# Building a minibinder interface on a Clostridium DUF370 protein

The site on this DUF370 domain-containing protein from Clostridium posed a mixed chemical problem. An exposed strand edge needed backbone hydrogen-bond partners, the hydrophobic surface beside it needed covering, and the polar and charged groups around the rim had to stay solvated or find partners.

Target sequence: MSKFLNIGSDNYISVNKVVVITQPSSAPIKRIIQKTKGNELIDCTKGRKMLSVIFTKDNKVILSPVNKQTLNKRLECLKNKL

Starting binder, 88 residues: NKIKEININELVSILLKLESKGEVYVFDMDEVVERAKKKGISDKDIDKVADEVEKEYKKRGKKLSLASLFLALLALLEYLEEQEKENQ

Nothing was measured at the bench, and every structure and effect described here came from a structure prediction model.

In the starting complex, binder Tyr25 and Phe27 paired through their backbones with the target strand carrying Val19 and Ile21. The binder's second helix began against the target's Gln23 to Ile29 segment, and its fourth helix lay over target Val19 and Phe55. Each variant carried one substitution in the binder and was compared with the incumbent, the best design up to that point.

## 1. p.Val33Trp

The substitution p.Val33Trp, in the second helix, was predicted to be harmful. Valine had only grazed target Pro28, whereas tryptophan packed against it. Aromatic rings often stack well on proline, so the cost may have lain in accommodating the bulky indole. Valine stayed.

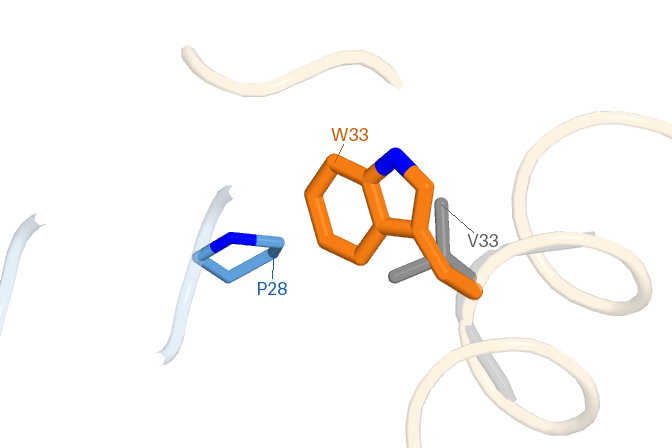
p.Val33Trp beside target Pro28, with the old side chain in gray, the new one in orange and target residues in blue. Dashes in these pictures mark polar contacts in a single prediction; only those that persist from model to model count as bonds in the text.

## 2. p.Asp30Tyr

With p.Asp30Tyr, the modelled interface deteriorated. The aspartate, early in the second helix, had rested against target Ser26. The tyrosine variant had no reliable pose from which to read contacts, although a large ring plausibly suited this polar loop less well than a compact carboxylate.

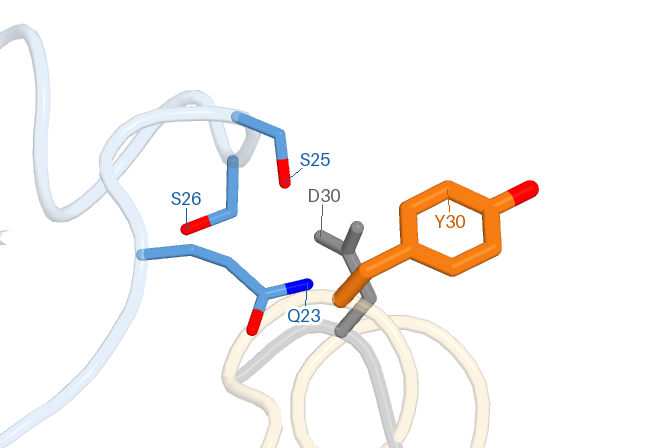
p.Asp30Tyr near target Gln23, Ser25 and Ser26.

## 3. p.Asp30His

The p.Asp30His variant was a poorer predicted binder. Histidine kept the packing on target Ser26 and added hydrogen bonds to its backbone and to target Ser25. However, binder Phe27 lost its packing on target Thr22, and binder Met29 its backbone hydrogen bond to target Gln23. The local gain apparently came at the neighbours' expense, and aspartate remained.

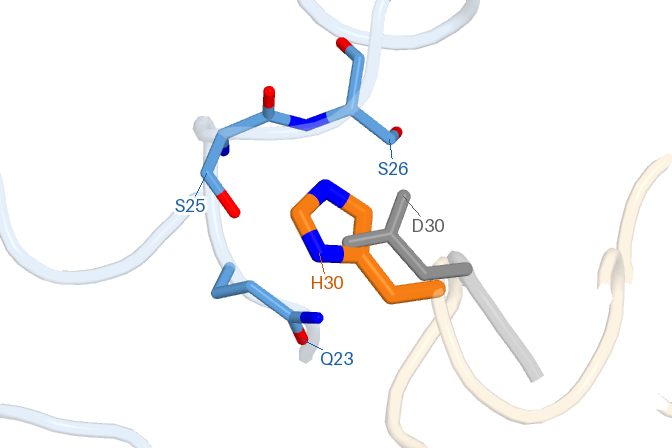
p.Asp30His with target Gln23, Ser25 and Ser26.

## 4. p.Phe70Met

In the fourth helix, p.Phe70Met was predicted to be helpful. Phenylalanine had packed on target Ile29, Ile32 and Phe55; methionine kept the latter two and exchanged Ile29 for Val20. Binder Phe27 also stopped packing on target Thr22. A slimmer, flexible side chain probably fitted this hydrophobic patch more easily than a rigid ring. This variant became the incumbent.

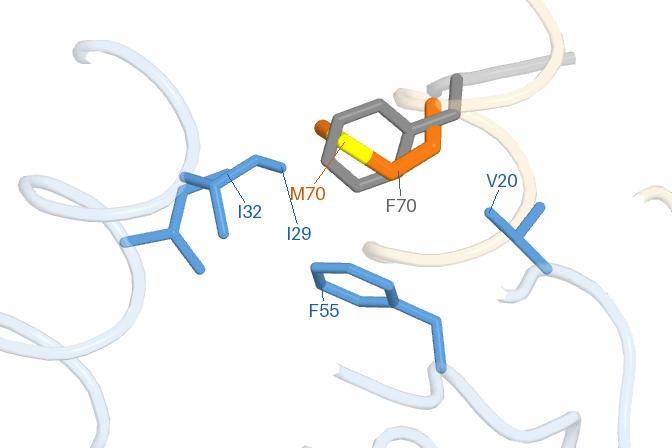
p.Phe70Met among target Val20, Ile29, Ile32 and Phe55.

## 5. p.Asp30Asn

The predicted effect of p.Asp30Asn was negative. In the incumbent, the aspartate both packed on target Ser26 and hydrogen-bonded to it, while asparagine kept only the packing. Their shapes are nearly identical, so the carboxylate itself seemed to matter, perhaps as a stronger acceptor or because negative charge stabilises the start of a helix.

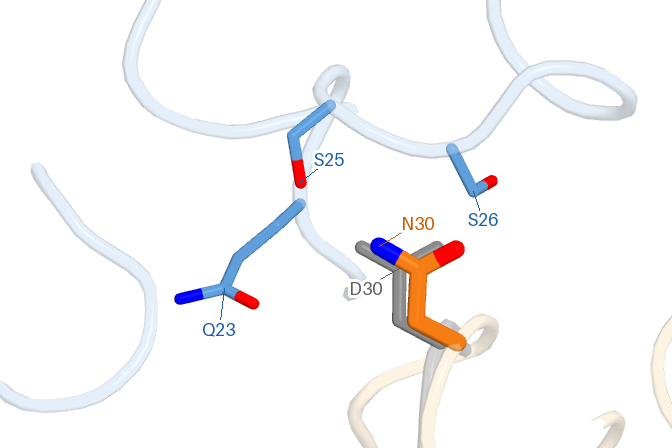
p.Asp30Asn alongside target Gln23, Ser25 and Ser26.

## 6. p.Ala67Gly

The variant carrying p.Ala67Gly, in the fourth helix, was predicted to bind worse. Alanine had packed on target Val19 and Phe55, but glycine merely brushed these and nearby Val20 and Thr56. Binder Leu71 also came away from target Val19 and Val20. Removing the methyl group probably left a gap and loosened the helix, and alanine was retained.

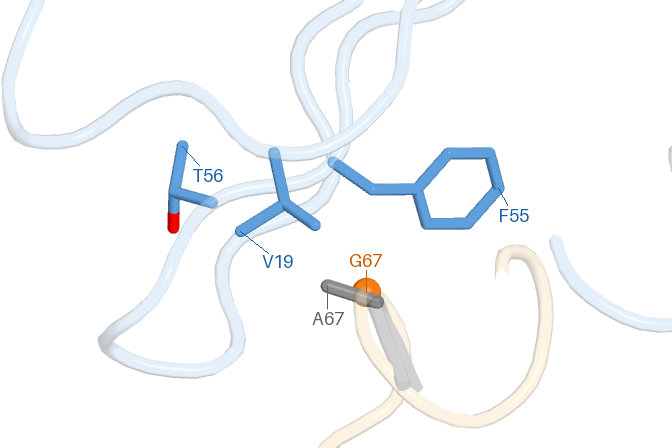
p.Ala67Gly facing target Val19, Phe55 and Thr56.

## 7. p.Leu73Val

The modelled interface improved with p.Leu73Val. Neither residue at this fourth-helix position made persistent contact with the target, so contacts offered no explanation. A change in the binder's own packing was one possibility. The valine was carried forward with Met70.

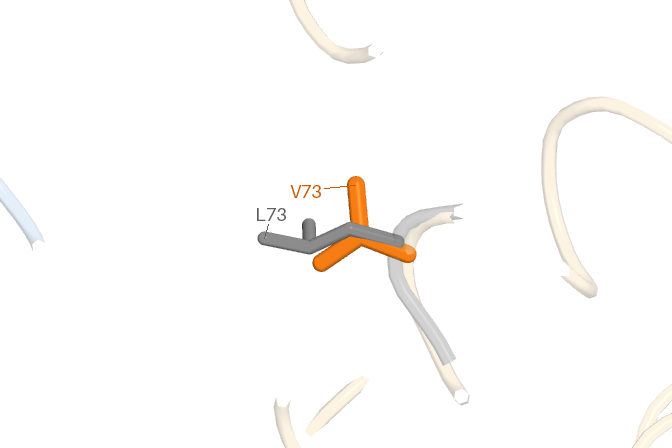
p.Leu73Val, with no target residue close enough to be drawn.

## 8. p.Met29Leu

Near the start of the second helix, p.Met29Leu gave a poorer predicted binder. Like methionine, leucine packed on target Ile29 and made a backbone hydrogen bond to target Thr22. Further away, binder Leu66 lost its packing on target Asn59. The branched side chain may have shifted how the binder sat, though the local contacts gave no sign of it. Methionine was kept.

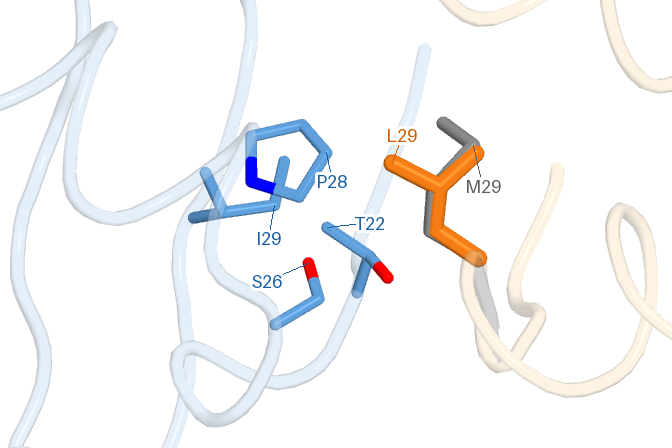
p.Met29Leu against target Thr22, Ser26, Pro28 and Ile29.

## 9. p.Leu66Lys

For p.Leu66Lys, in the fourth helix, the predicted effect was positive. Leucine had packed on target Phe55 and Asn59. Lysine kept the Phe55 contact and the backbone hydrogen bond to Asn59, while its packing moved off Asn59 to take in target Ile32, Thr36 and Val61. It also formed a salt bridge with target Glu40, and binder Met29 gained packing on target Pro28.

Lysine appeared to suit both parts of this surface, laying its methylene chain over the hydrophobic floor and delivering a positive charge to the acid beyond. It joined Met70 and Val73 in the incumbent.

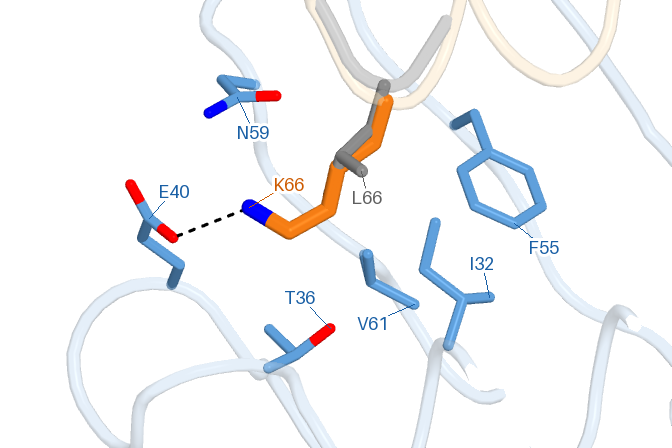
p.Leu66Lys with target Ile32, Thr36, Glu40, Phe55, Asn59 and Val61.

## 10. p.Phe27Leu

On the pairing strand, p.Phe27Leu was predicted to be harmless, with no clear benefit. Leucine preserved the packing on target Val20 and the backbone hydrogen bonds to target Ile21 and Thr22. Binder Asp30 gained a hydrogen bond to the backbone of target Ser26, while binder Asp28, Met29 and Leu71 lost packing on target Gln23, Pro28 and Val19, respectively. An aromatic ring seemed dispensable, but phenylalanine stayed in the incumbent.

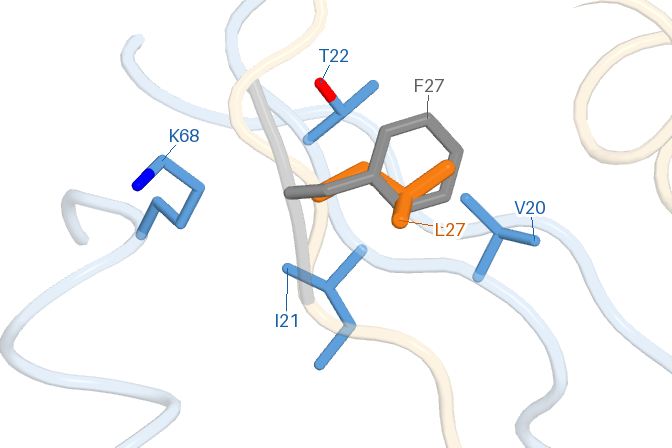
p.Phe27Leu near target Val20, Ile21, Thr22 and Lys68.

## 11. p.Leu71Phe

The modelled interface deteriorated sharply with p.Leu71Phe. This fourth-helix leucine had packed on target Val19 and Val20, and the variant could not be placed with confidence. There was probably too little room for a rigid ring against the target strand.

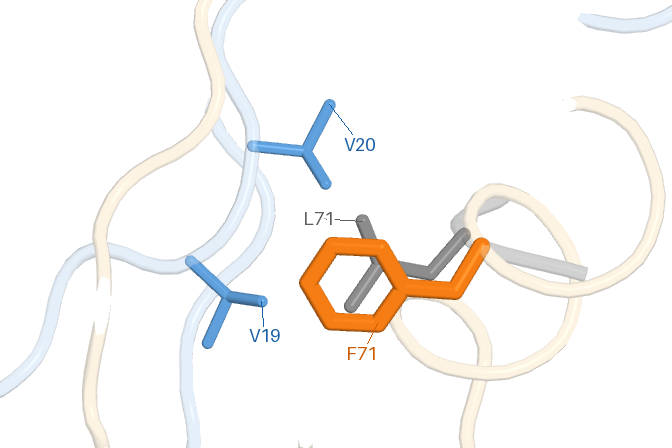
p.Leu71Phe beside target Val19 and Val20.

## 12. p.Ala67Phe

The p.Ala67Phe variant was predicted to bind much worse. Alanine had fitted against target Val19 and Phe55, whereas phenylalanine yielded no trustworthy pose. Crowding between helix and sheet was a likely cause, although no contacts could confirm it.

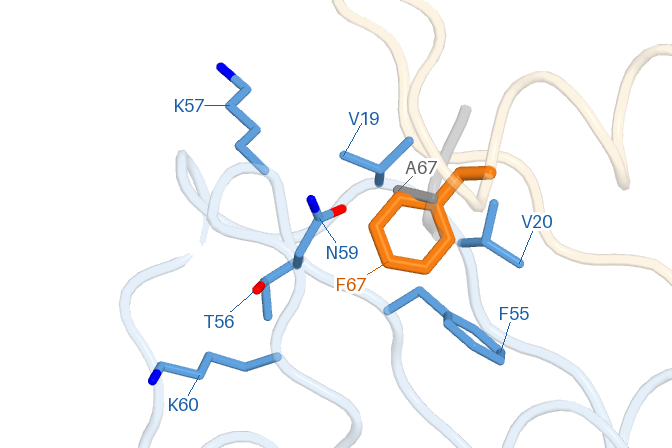
p.Ala67Phe with target residues including Val19, Val20, Phe55 and Thr56.

## 13. p.Phe27Gln

Introducing p.Phe27Gln was predicted to be harmful. Glutamine maintained the backbone hydrogen bonds to target Ile21 and Thr22 but lost the packing on target Val20. Nearby, binder Met29 traded packing on target Ser26 and Pro28 for Thr22, binder Asp28 stopped packing on target Gln23, and binder Asp30 gained contacts with target Ser25 and Ser26. Since leucine had been tolerated, the position seemed to need hydrophobic cover for Val20 as well as strand pairing.

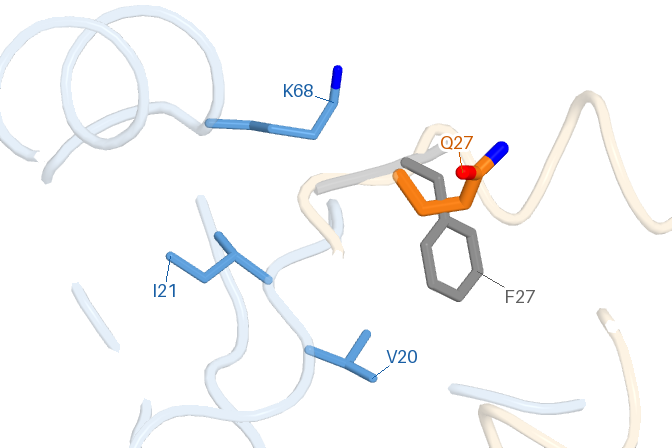
p.Phe27Gln near target Val20, Ile21 and Lys68.

## 14. p.Met70Ala

The substitution p.Met70Ala produced a better predicted binder. Methionine had packed on target Val20 and Phe55, and alanine reached only Phe55. Binder Met29 gained packing on target Thr22 and a backbone hydrogen bond to Gln23, and binder Asp30 bonded to the backbone of target Ser26. In exchange, binder Val24 left target Ile21 and Leu75, and Met29 left target Pro28.

The progression from phenylalanine through methionine to alanine suggested that less bulk here let the binder settle more favourably. Ala70 entered the incumbent alongside Lys66 and Val73.

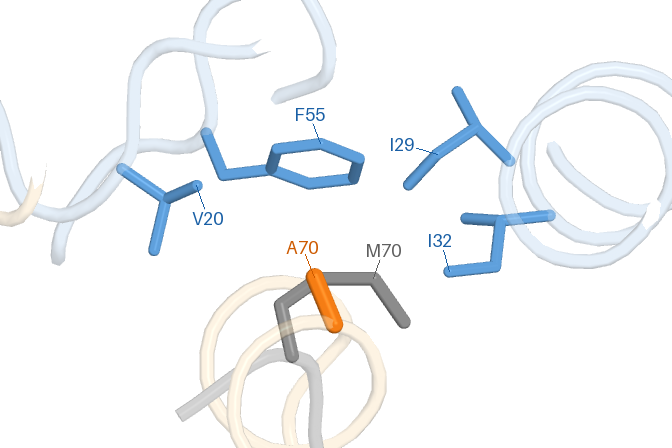
p.Met70Ala among target Val20, Ile29, Ile32 and Phe55.

## 15. p.Val33His

The predicted effect of p.Val33His was strongly negative. Valine by now packed on target Pro28, and histidine did too. Binder Val24 regained target Ile21, but the Met29 packing on target Thr22 and the Asp30 bond to the target Ser26 backbone disappeared, as did a salt bridge between binder Asp43 and target Arg31. As with tryptophan, a ring seemed less suitable than a compact aliphatic group, and valine remained.

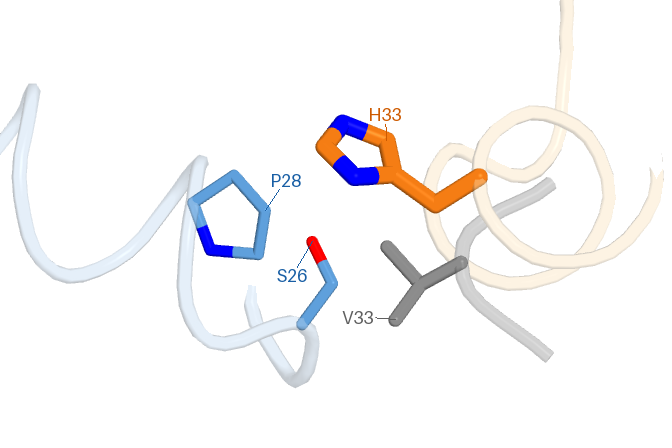
p.Val33His beside target Ser26 and Pro28.

## 16. p.Ala67Trp

With p.Ala67Trp, the design was predicted to bind worse. Tryptophan kept alanine's contacts with target Val19 and Phe55 and extended to Lys57, but binder Asp43 lost its salt bridge to target Arg31. Accommodating the indole may have displaced the binder. The contacts did not explain why this penalty was milder than that of the smaller phenylalanine.

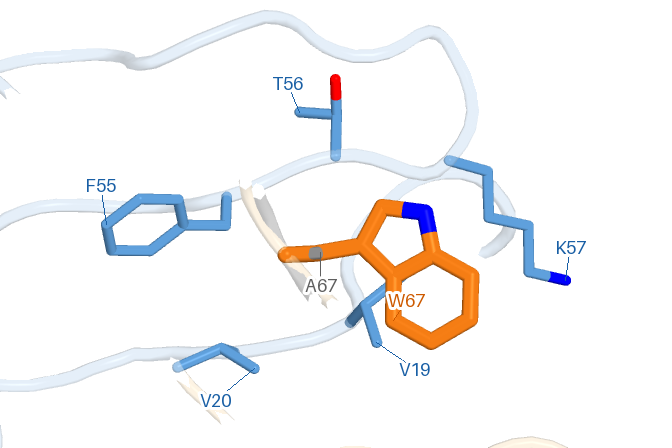
p.Ala67Trp with target Val19, Val20, Phe55, Thr56 and Lys57.

## 17. p.Asp28Glu

In the loop after the pairing strand, p.Asp28Glu was predicted to be harmful. Glutamate retained aspartate's hydrogen bond and packing with target Gln23, added a hydrogen bond to target Gln69, and both packed on and formed a salt bridge with target Lys68. The bridge from binder Asp43 to target Arg31 was lost. The new polar contacts may not have repaid that loss and the cost of ordering a longer side chain, and aspartate stayed.

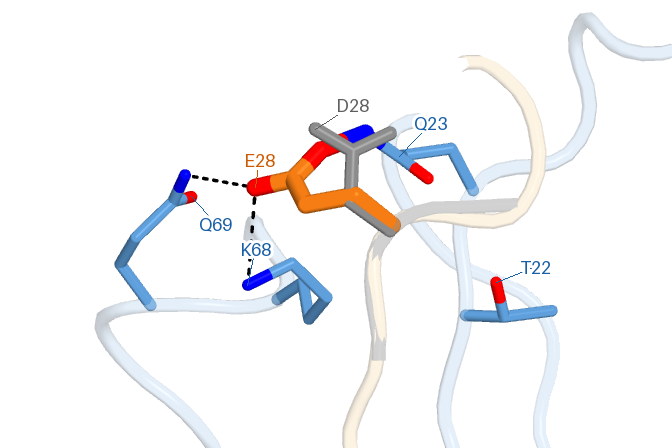
p.Asp28Glu near target Thr22, Gln23, Lys68 and Gln69.

## 18. p.Ala70His

The p.Ala70His variant was a far poorer predicted binder. Where alanine had touched only target Phe55, histidine also packed on Ile29 and Ile32, much like the original phenylalanine. Binder Val24 regained target Ile21, but binder Met29, Asp30 and Val33 lost contacts with target Thr22, Ser26 and Pro28, respectively. Restoring bulk, and burying a polar ring among hydrophobic groups, probably unseated the second helix.

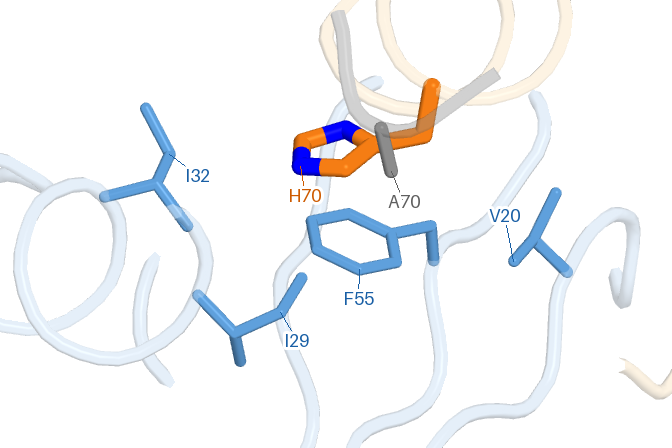
p.Ala70His among target Val20, Ile29, Ile32 and Phe55.

## What the predictions favoured at this site

The best design was variant 14, which differed from the start by p.Leu66Lys, p.Phe70Ala and p.Leu73Val. It was predicted to bind far better than the starting design, and its interface was modelled with confidence.

Final binder: NKIKEININELVSILLKLESKGEVYVFDMDEVVERAKKKGISDKDIDKVADEVEKEYKKRGKKLSKASLALAVLALLEYLEEQEKENQ

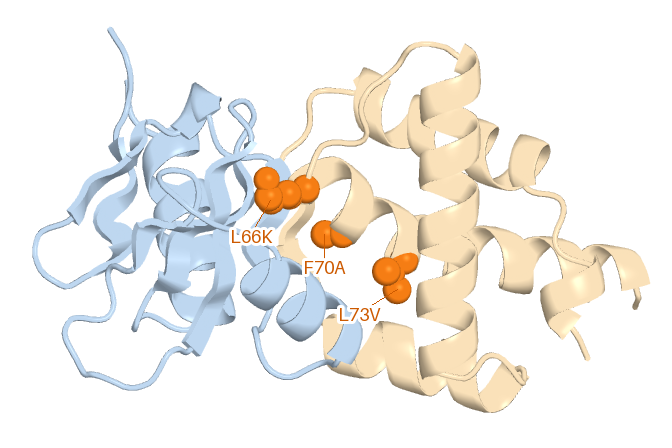
The final complex, with the target in pale blue, the binder in pale orange and side chains that differ from the start as orange spheres.

The modelled interface rested on backbone pairing of binder Tyr25 and Phe27 with the target strand, flanked by binder Val24 on target Val18 and binder Val26 on target Ile21, Lys68 and Asn72. At binder position 27, the predictions favoured a hydrophobic side chain over target Val20, either phenylalanine or leucine.

In the fourth helix, they favoured alanine at 67 and 70 against target Phe55, leucine at 71 against target Val20, and lysine at 66, long enough to cross the hydrophobic patch and meet target Glu40. Valine was preferred at 73, without evident target contact.

Along the target's Gln23 to Ile29 segment, the preferred binder residues were aspartate at 28 and 30, methionine at 29 and valine at 33. Binder Asp43 and Asp47 paired with target Arg31; neither was varied, but several poorer variants lost the Asp43 bridge.

The predictions argued against rings at binder positions 30, 33, 67, 70 and 71, glycine at 67, glutamine at 27, and even conservative swaps at 28 to 30. Extra contacts at one residue often came with losses elsewhere, so the favoured side chains were those that appeared to let the whole binder sit well.